Student: An arginine projects from a strand of our target, a cupin domain from Pseudomonadota, toward the heavy-chain loops of an antibody Fv.

The target sequence is: MASYKHEVTTASSDVWQKLVTPEGEPAGFRMRGTLPTDPDGVELLMEHWDAGMTEPPHSHPGDDMTIVVEGRMAVQYYKRDANGKLQADGEPFVLEQGEVGYNKAGRIHDARYLADCKLAFVHSGPFGFTEES

The starting antibody is: VH: QVQLVQSGAEVKKPGASVKVSCKASGYIFTRSYMHWVRQAPGQGLEWMGWIDLGLGETNYTQMFQGRVTMTRDTSISTAYMEVSRLRSDDTAVYYCARPNDQSGYRNAMDVWGKGTTVTVSS VL: QSALTQPPSASGSPGQSVTISCTGTSSDVGNEKRLSWYQQHPGKAPKLMIYEGSKRPSGVPDRFSGSKSGNTASLTVSGLQAEDEADYYCSSIEKNMVVVFGGGTKLTVL

Predicted starting complex, target first:
Amino acid sequence: MASYKHEVTTASSDVWQKLVTPEGEPAGFRMRGTLPTDPDGVELLMEHWDAGMTEPPHSHPGDDMTIVVEGRMAVQYYKRDANGKLQADGEPFVLEQGEVGYNKAGRIHDARYLADCKLAFVHSGPFGFTEES
Amino acid sequence: QVQLVQSGAEVKKPGASVKVSCKASGYIFTRSYMHWVRQAPGQGLEWMGWIDLGLGETNYTQMFQGRVTMTRDTSISTAYMEVSRLRSDDTAVYYCARPNDQSGYRNAMDVWGKGTTVTVSS
Amino acid sequence: QSALTQPPSASGSPGQSVTISCTGTSSDVGNEKRLSWYQQHPGKAPKLMIYEGSKRPSGVPDRFSGSKSGNTASLTVSGLQAEDEADYYCSSIEKNMVVVFGGGTKLTVL
């Protein structure tokens, strides 16, 4: 899977002005990524999600960290039962502004955006997205 | 398959309260919202609010603020909507509806209950 | 107040095409991903016909189509059939996560 390629050299407020909606993604989602400087390094995605947007249950190939710069979002974890069917794994929880979520590689989760959200998303290695069903 | 089963028709007097239930099946209840929409006789659809079924958080239209309470019981996958201080103009069919899991915004309501008729008469 | 404006009625003969409009703002109808259309027969619950401005749920025939131009969305029913006689509502989610329905359009098949 191709990652978004952009090098961010400063942490300035205009980084949020340069976000774009990737092809095939909904208009209420915008982002800007960086290349890892090392194949085993990290990939940073700066993201904006409109309030009311949701993601389907999915997983990432590396560990990830979501930092809520602005807004609030909810996360639901999932597990598969003996038949391979998705089931909720515990209660959903909220990340408030300034809070950080951490997911181990392969952990199935979704997200829903309870306000307009600005996120810094940090992924170990190249970013990937596997929709789980 | 996804189903929403609502409680039966209610007849109430002005000043009373009504609590309508909506039992969900066939999907993961706690990741979703439940919308409540009413329709007075001969009138259009009127959105009342939603409840986040996992978190229990609510958002009500201004008209119903202070008179409506939306709750849920996750152990039985059931949402509830209660209207207090009923008036004759609250006579309507009350629907629960869940958002389409295929859209990015959770407002496209693809499964609806059959509706609960609430009649408020003196 | 954010309102979605629909004509109160529309009509057509069997086999014709009819278009129902829904006018809103750049922040609701202008973002088609926020927009849905519902069909409602008398005494029945509404049925989702179009979501995200132009997508059809499974089981909705392709003679129902959605489009937009600027802040006006359109539902077009082609090959009009008697069972298409119903009320049609557009709906959108506003930035404050409030859902709004249009006033509805009664479609009569002549």

How do the two meet?

Tutor: That arginine is target Arg112, which pairs with heavy-chain Asp52. The first and second heavy-chain loops lie mainly on the target's strands, while the third joins the light chain at a target loop spanning Asp50 to Thr54. Numbering runs sequentially along each chain. All structures and binding effects here come from computation, not measurement.

Student: What happens with heavy-chain T30V and R31F?

Tutor: Predicted binding is far weaker, so the starting design remains the current lead. Heavy-chain Thr30 hydrogen-bonds to target Gln76 and, through its backbone, Arg112. Heavy-chain Arg31 touches target Pro57, hydrogen-bonds to Tyr78 and forms a salt bridge with Asp110. The candidate cannot be placed reliably. Losing polar side chains probably hurts, but neither mutation can be blamed alone.

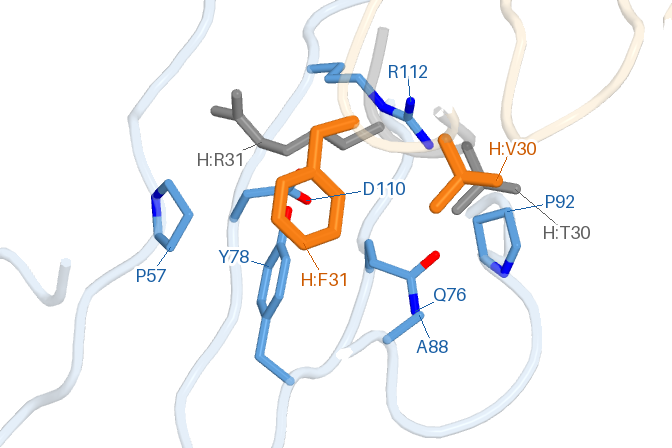
Heavy-chain T30V and R31F near target Gln76, Tyr78 and Asp110, with old side chains gray, new ones orange and target residues blue. Throughout, dashed lines are the polar contacts of just the one model drawn; the text goes by what most predictions agree on, which may be fewer bonds.

Student: And heavy-chain E57I?

Tutor: The modelled interface deteriorates sharply. The glutamate forms a salt bridge with target Arg72, which uncharged isoleucine cannot do. That may contribute, though the candidate has no dependable pose to inspect.

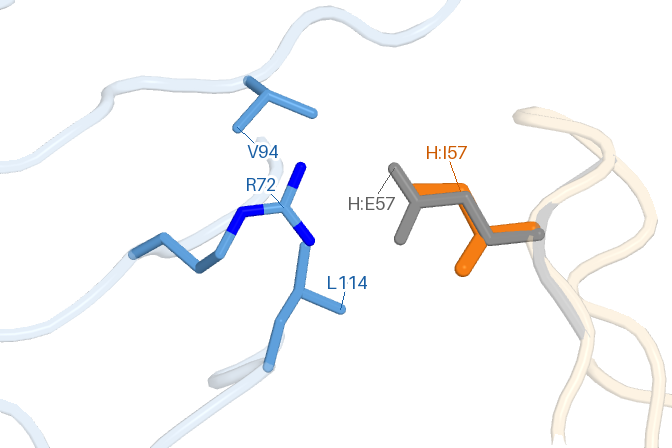
Heavy-chain E57I, laid onto the earlier design's pose, beside target Arg72, Val94 and Leu114.

Student: What about heavy-chain G104H with light-chain M97L?

Tutor: Predicted binding is stronger, and this candidate becomes the current lead. The histidine keeps glycine's backbone hydrogen bonds to target Thr54 and adds packing against Pro26 and Met53. The leucine, like methionine, rests on target Ala51 and Gly52, but no longer reaches Leu114. Heavy-chain Tyr105 also gains contact with target Gly52. A ring covering previously bare surface could explain the gain, although either mutation may be responsible.

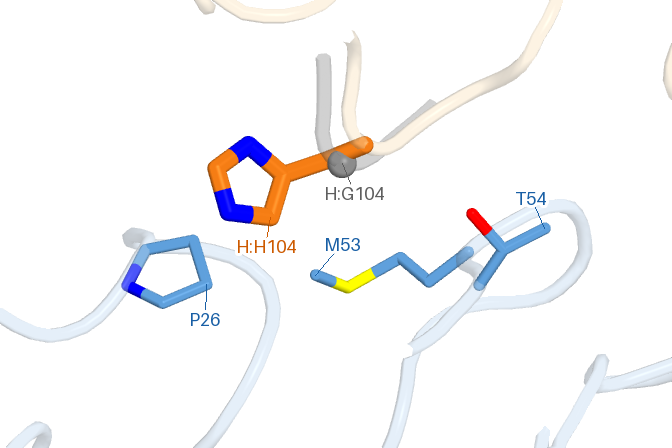
Heavy-chain G104H beside target Pro26, Met53 and Thr54.

Student: How does heavy-chain S103F fare on that lead?

Tutor: It makes predicted binding much weaker. Serine only grazes target Thr54, whereas phenylalanine presses against Pro26, Trp49, Thr54, Glu55 and Pro56. Meanwhile, heavy-chain Arg31 and Arg106 lose their respective hydrogen bonds to target Tyr78 and Thr54, and heavy-chain His104 leaves target Met53. The bulky ring seems to win its contacts by displacing more useful ones.

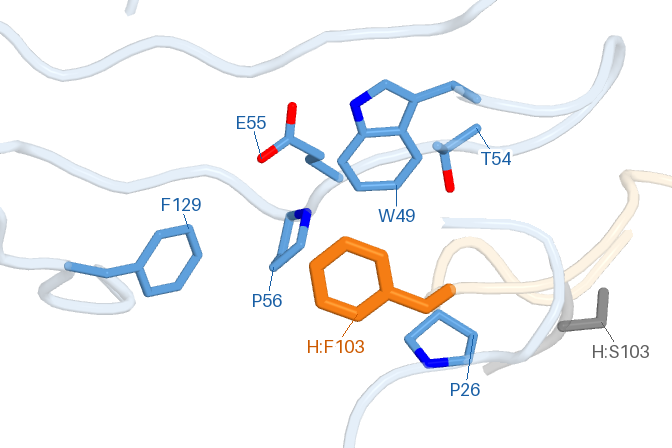
Heavy-chain S103F, with the old binder laid onto the new pose, near target Pro26, Trp49, Thr54 and Pro56.

Student: What comes of heavy-chain E57D plus light-chain R34L?

Tutor: The modelled interface deteriorates greatly. In the current lead, the glutamate pairs with target Arg72 and the arginine with target Asp50. Aspartate keeps its charge but has less reach, and leucine has no charge, so both salt bridges may suffer. With no trustworthy pose, that stays an inference.

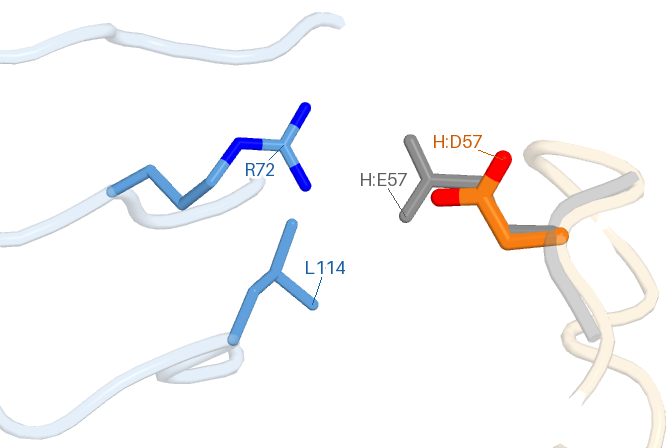
Heavy-chain E57D beside target Arg72 and Leu114.

Student: And light-chain K33G?

Tutor: The modelled interface improves, and the mutation joins the current lead. Lysine lies against target Pro26, while glycine makes no lasting contact. Heavy-chain Arg106 gains packing on target Gly52 and a hydrogen bond to the Tyr113 backbone. In exchange, heavy-chain Arg31 leaves target Pro57, and heavy-chain His104 loses target Met53 and some hydrogen bonding to Thr54. Perhaps removing the side chain lets neighbouring loops settle differently, but the contacts give no clear explanation.

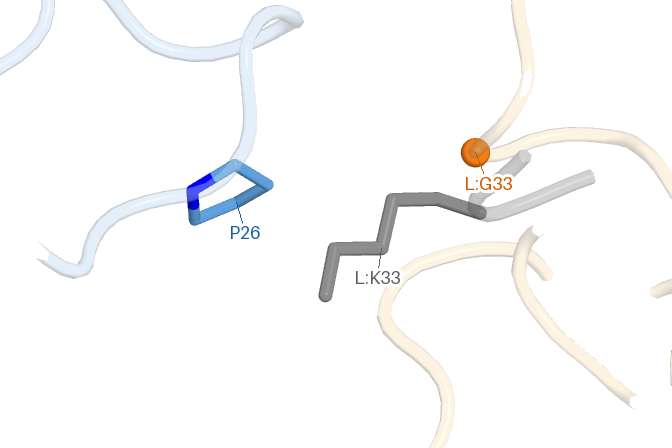
Light-chain K33G beside target Pro26.

Student: What do heavy-chain H104G and R106W do together?

Tutor: Predicted binding is weaker. Glycine retains the backbone bond to target Thr54 but gives up Pro26. Tryptophan keeps arginine's contacts with target Gly52 and adds packing on Thr54, but loses the bond to Tyr113. Hydrogen bonds also disappear from heavy-chain Thr30, and between heavy-chain Arg31 and the target Glu55 backbone. New light-chain contacts with target Asp50 and Leu114 apparently do not compensate.

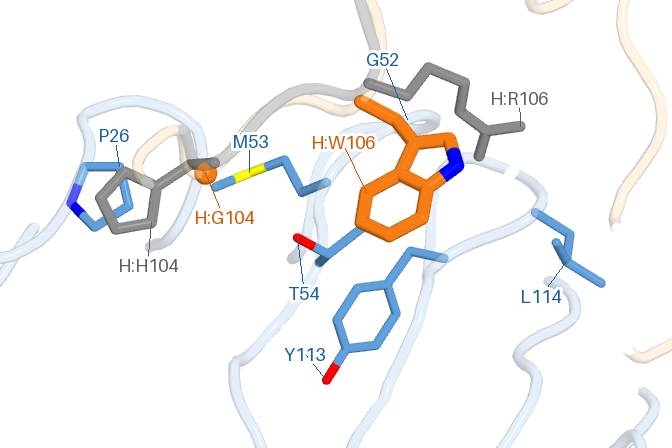
Heavy-chain H104G and R106W near target Pro26, Gly52, Thr54 and Tyr113.

Student: How about heavy-chain Y33E with light-chain L97R?

Tutor: Here the modelled interface deteriorates. Tyrosine packs against target Arg112, but glutamate finds no steady contact despite its complementary charge. The new light-chain arginine touches target Ala51 and Gly52, as leucine does. Heavy-chain Arg106 now sits against target Arg112, bringing positive charges together. Lost aromatic packing and repulsion are both plausible costs, though the mutations' effects cannot be separated.

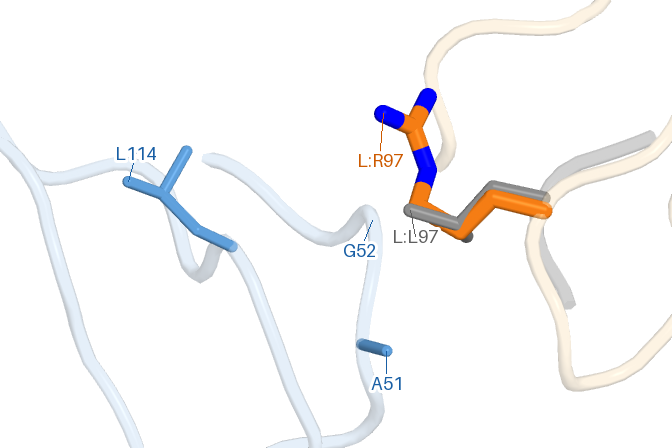
Light-chain L97R beside target Ala51, Gly52 and Leu114.

Student: And heavy-chain T30Y with H104R?

Tutor: This pair gives weaker predicted binding. Tyrosine trades threonine's hydrogen bonds to target Gln76 and Arg112 for packing on Ala88. Nearby, heavy-chain Ile28 loses target Tyr78 and Gln87, and heavy-chain Arg31 loses its bond to target Glu55. The new arginine preserves histidine's contacts and adds a bond to the target Thr54 backbone. That suggests trouble around the first heavy-chain loop, without isolating either mutation.

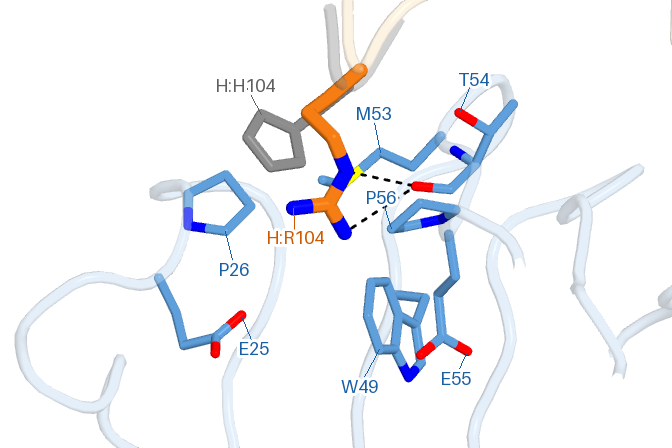
Heavy-chain H104R near target Pro26, Met53 and Thr54.

Student: What does heavy-chain E57K do?

Tutor: The modelled interface deteriorates. The salt bridge to target Arg72 gives way to a positive charge beside it, which probably repels. Heavy-chain Thr30 loses its hydrogen bonds too, and heavy-chain Arg31 regains target Pro57 while losing its bond to Glu55.

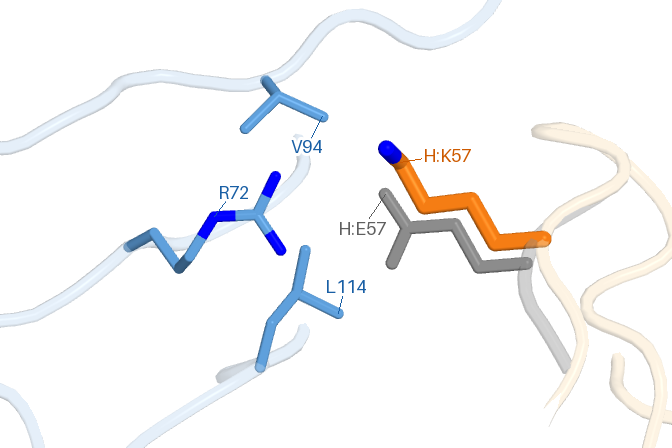
Heavy-chain E57K beside target Arg72, Val94 and Leu114.

Student: What about heavy-chain R106L and light-chain R34W?

Tutor: Binding is predicted to be weaker. Leucine keeps the backbone bond and packing at target Gly52, though not the bond to Tyr113. Tryptophan only brushes target Asp50, where arginine makes a salt bridge. Light-chain Asn31 picks up a hydrogen bond to that aspartate, but heavy-chain Thr30 loses its bonds and heavy-chain Leu55 leaves target Leu114. The missing charge pair is a likely cost, though both mutations could contribute.

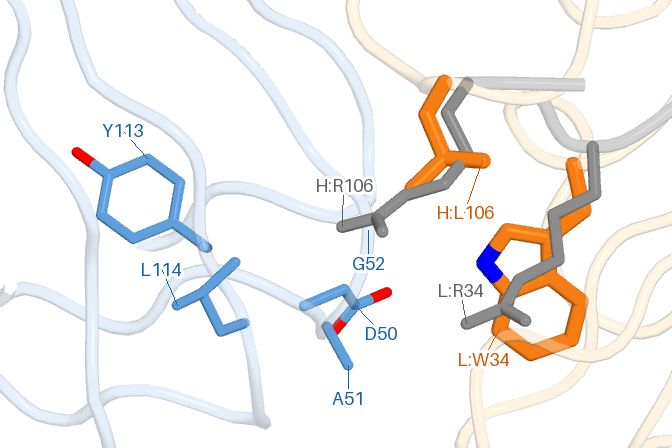
Heavy-chain R106L and light-chain R34W near target Asp50, Gly52 and Tyr113.

Student: And heavy-chain D52N?

Tutor: Predicted binding is far weaker. Aspartate forms the salt bridge with target Arg112, and with asparagine no convincing bound arrangement emerges. Because the two side chains are nearly the same size, the negative charge is probably what matters.

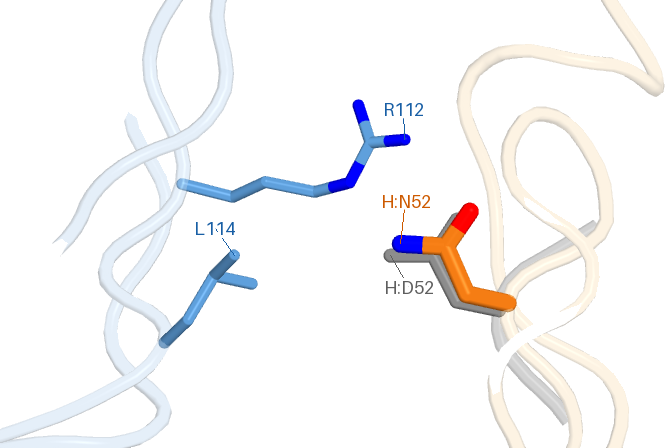
Heavy-chain D52N, laid onto the earlier design's pose, beside target Arg112 and Leu114.

Student: How does heavy-chain E57L compare with the current lead?

Tutor: Its predicted binding is weaker. Leucine merely skims target Arg72 and Leu114, the salt bridge is gone, and heavy-chain Leu55 loses target Leu114. The substitutions here together suggest a need for glutamate's charge, and possibly its length. The contacts do not explain why isoleucine, on an earlier lead, costs more than leucine or lysine.

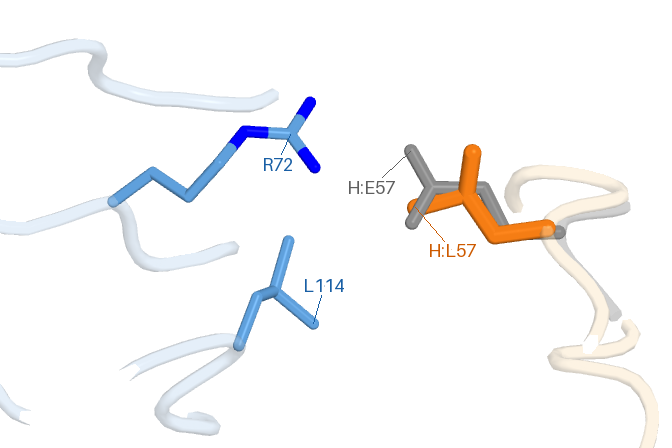
Heavy-chain E57L beside target Arg72 and Leu114.

Student: What happens with light-chain L97V?

Tutor: The modelled interface deteriorates. Valine keeps target Ala51 but loses Gly52. Farther away, heavy-chain Ile28 leaves target Gln87 and heavy-chain Thr30 loses its hydrogen bonds. The shorter side chain may change how the whole antibody sits.

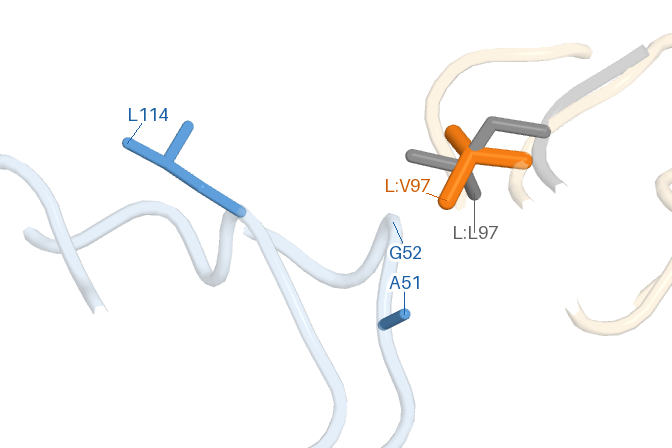
Light-chain L97V beside target Ala51, Gly52 and Leu114.

Student: And heavy-chain R106F?

Tutor: Predicted binding is stronger, making this candidate the current lead. Phenylalanine keeps the backbone bond and packing at target Gly52 while giving up arginine's bond to Tyr113. Heavy-chain Tyr105 gains contact with target Gly52 as light-chain Leu97 loses it. A flat, neutral ring may suit a glycine surface near target Arg112. Tryptophan and leucine are neutral too, but their candidates carry other mutations, so they cannot settle the point.

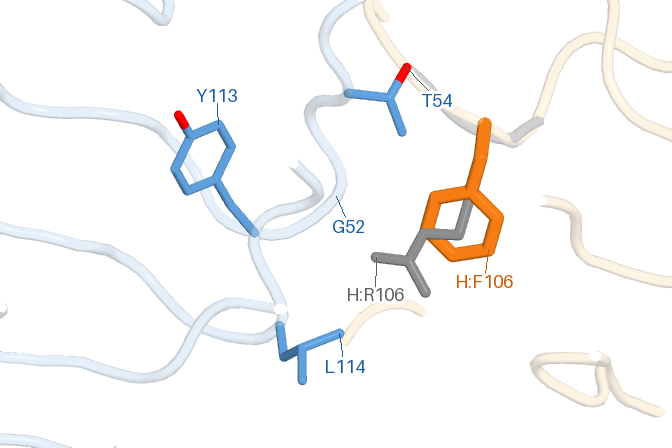
Heavy-chain R106F near target Gly52, Thr54, Tyr113 and Leu114.

Student: Which design comes out best overall?

Tutor: This one, with far stronger predicted binding than the start. It carries heavy-chain G104H and R106F with light-chain K33G and M97L.

Its sequence is: VH: QVQLVQSGAEVKKPGASVKVSCKASGYIFTRSYMHWVRQAPGQGLEWMGWIDLGLGETNYTQMFQGRVTMTRDTSISTAYMEVSRLRSDDTAVYYCARPNDQSHYFNAMDVWGKGTTVTVSS VL: QSALTQPPSASGSPGQSVTISCTGTSSDVGNEGRLSWYQQHPGKAPKLMIYEGSKRPSGVPDRFSGSKSGNTASLTVSGLQAEDEADYYCSSIEKNLVVVFGGGTKLTVL

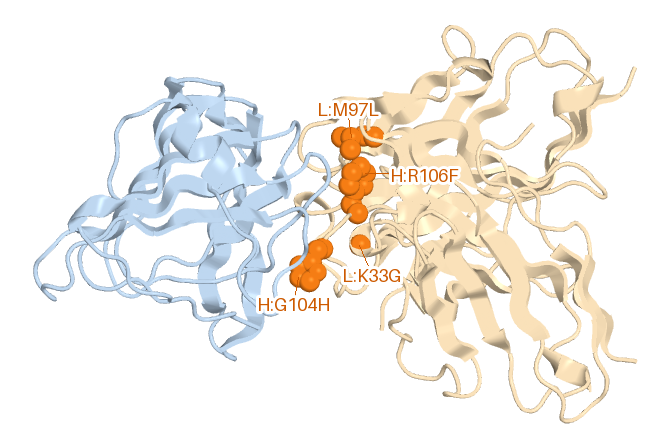
The final complex, with the target pale blue, the antibody pale orange and side chains that differ from the start as orange spheres.

Student: So what does this target want from a binder?

Tutor: The predictions favor matched charges: heavy-chain Asp52 and Glu57 facing target Arg112 and Arg72. They also favor heavy-chain Arg31 and light-chain Arg34 facing target Asp110 and Asp50, though that evidence comes from paired mutations. Nonpolar and aromatic packing surrounds these bridges, with heavy-chain Ile28 on target Tyr78 and Leu86, heavy-chain Tyr33 on target Arg112, and heavy-chain Leu55 on target Pro92, Val94 and Leu114.

Along the target loop, the favored design presents rings. Heavy-chain His104 and Phe106 bond backbone to backbone with target Thr54 and Gly52, and heavy-chain Tyr105 hydrogen-bonds to target Asp50. Alongside them, the predictions favor glycine at light-chain position 33 and leucine over valine at 97. They argue against neutralizing or reversing the paired charges, and against a bulky ring at heavy-chain position 103, where added contacts come at the expense of existing ones.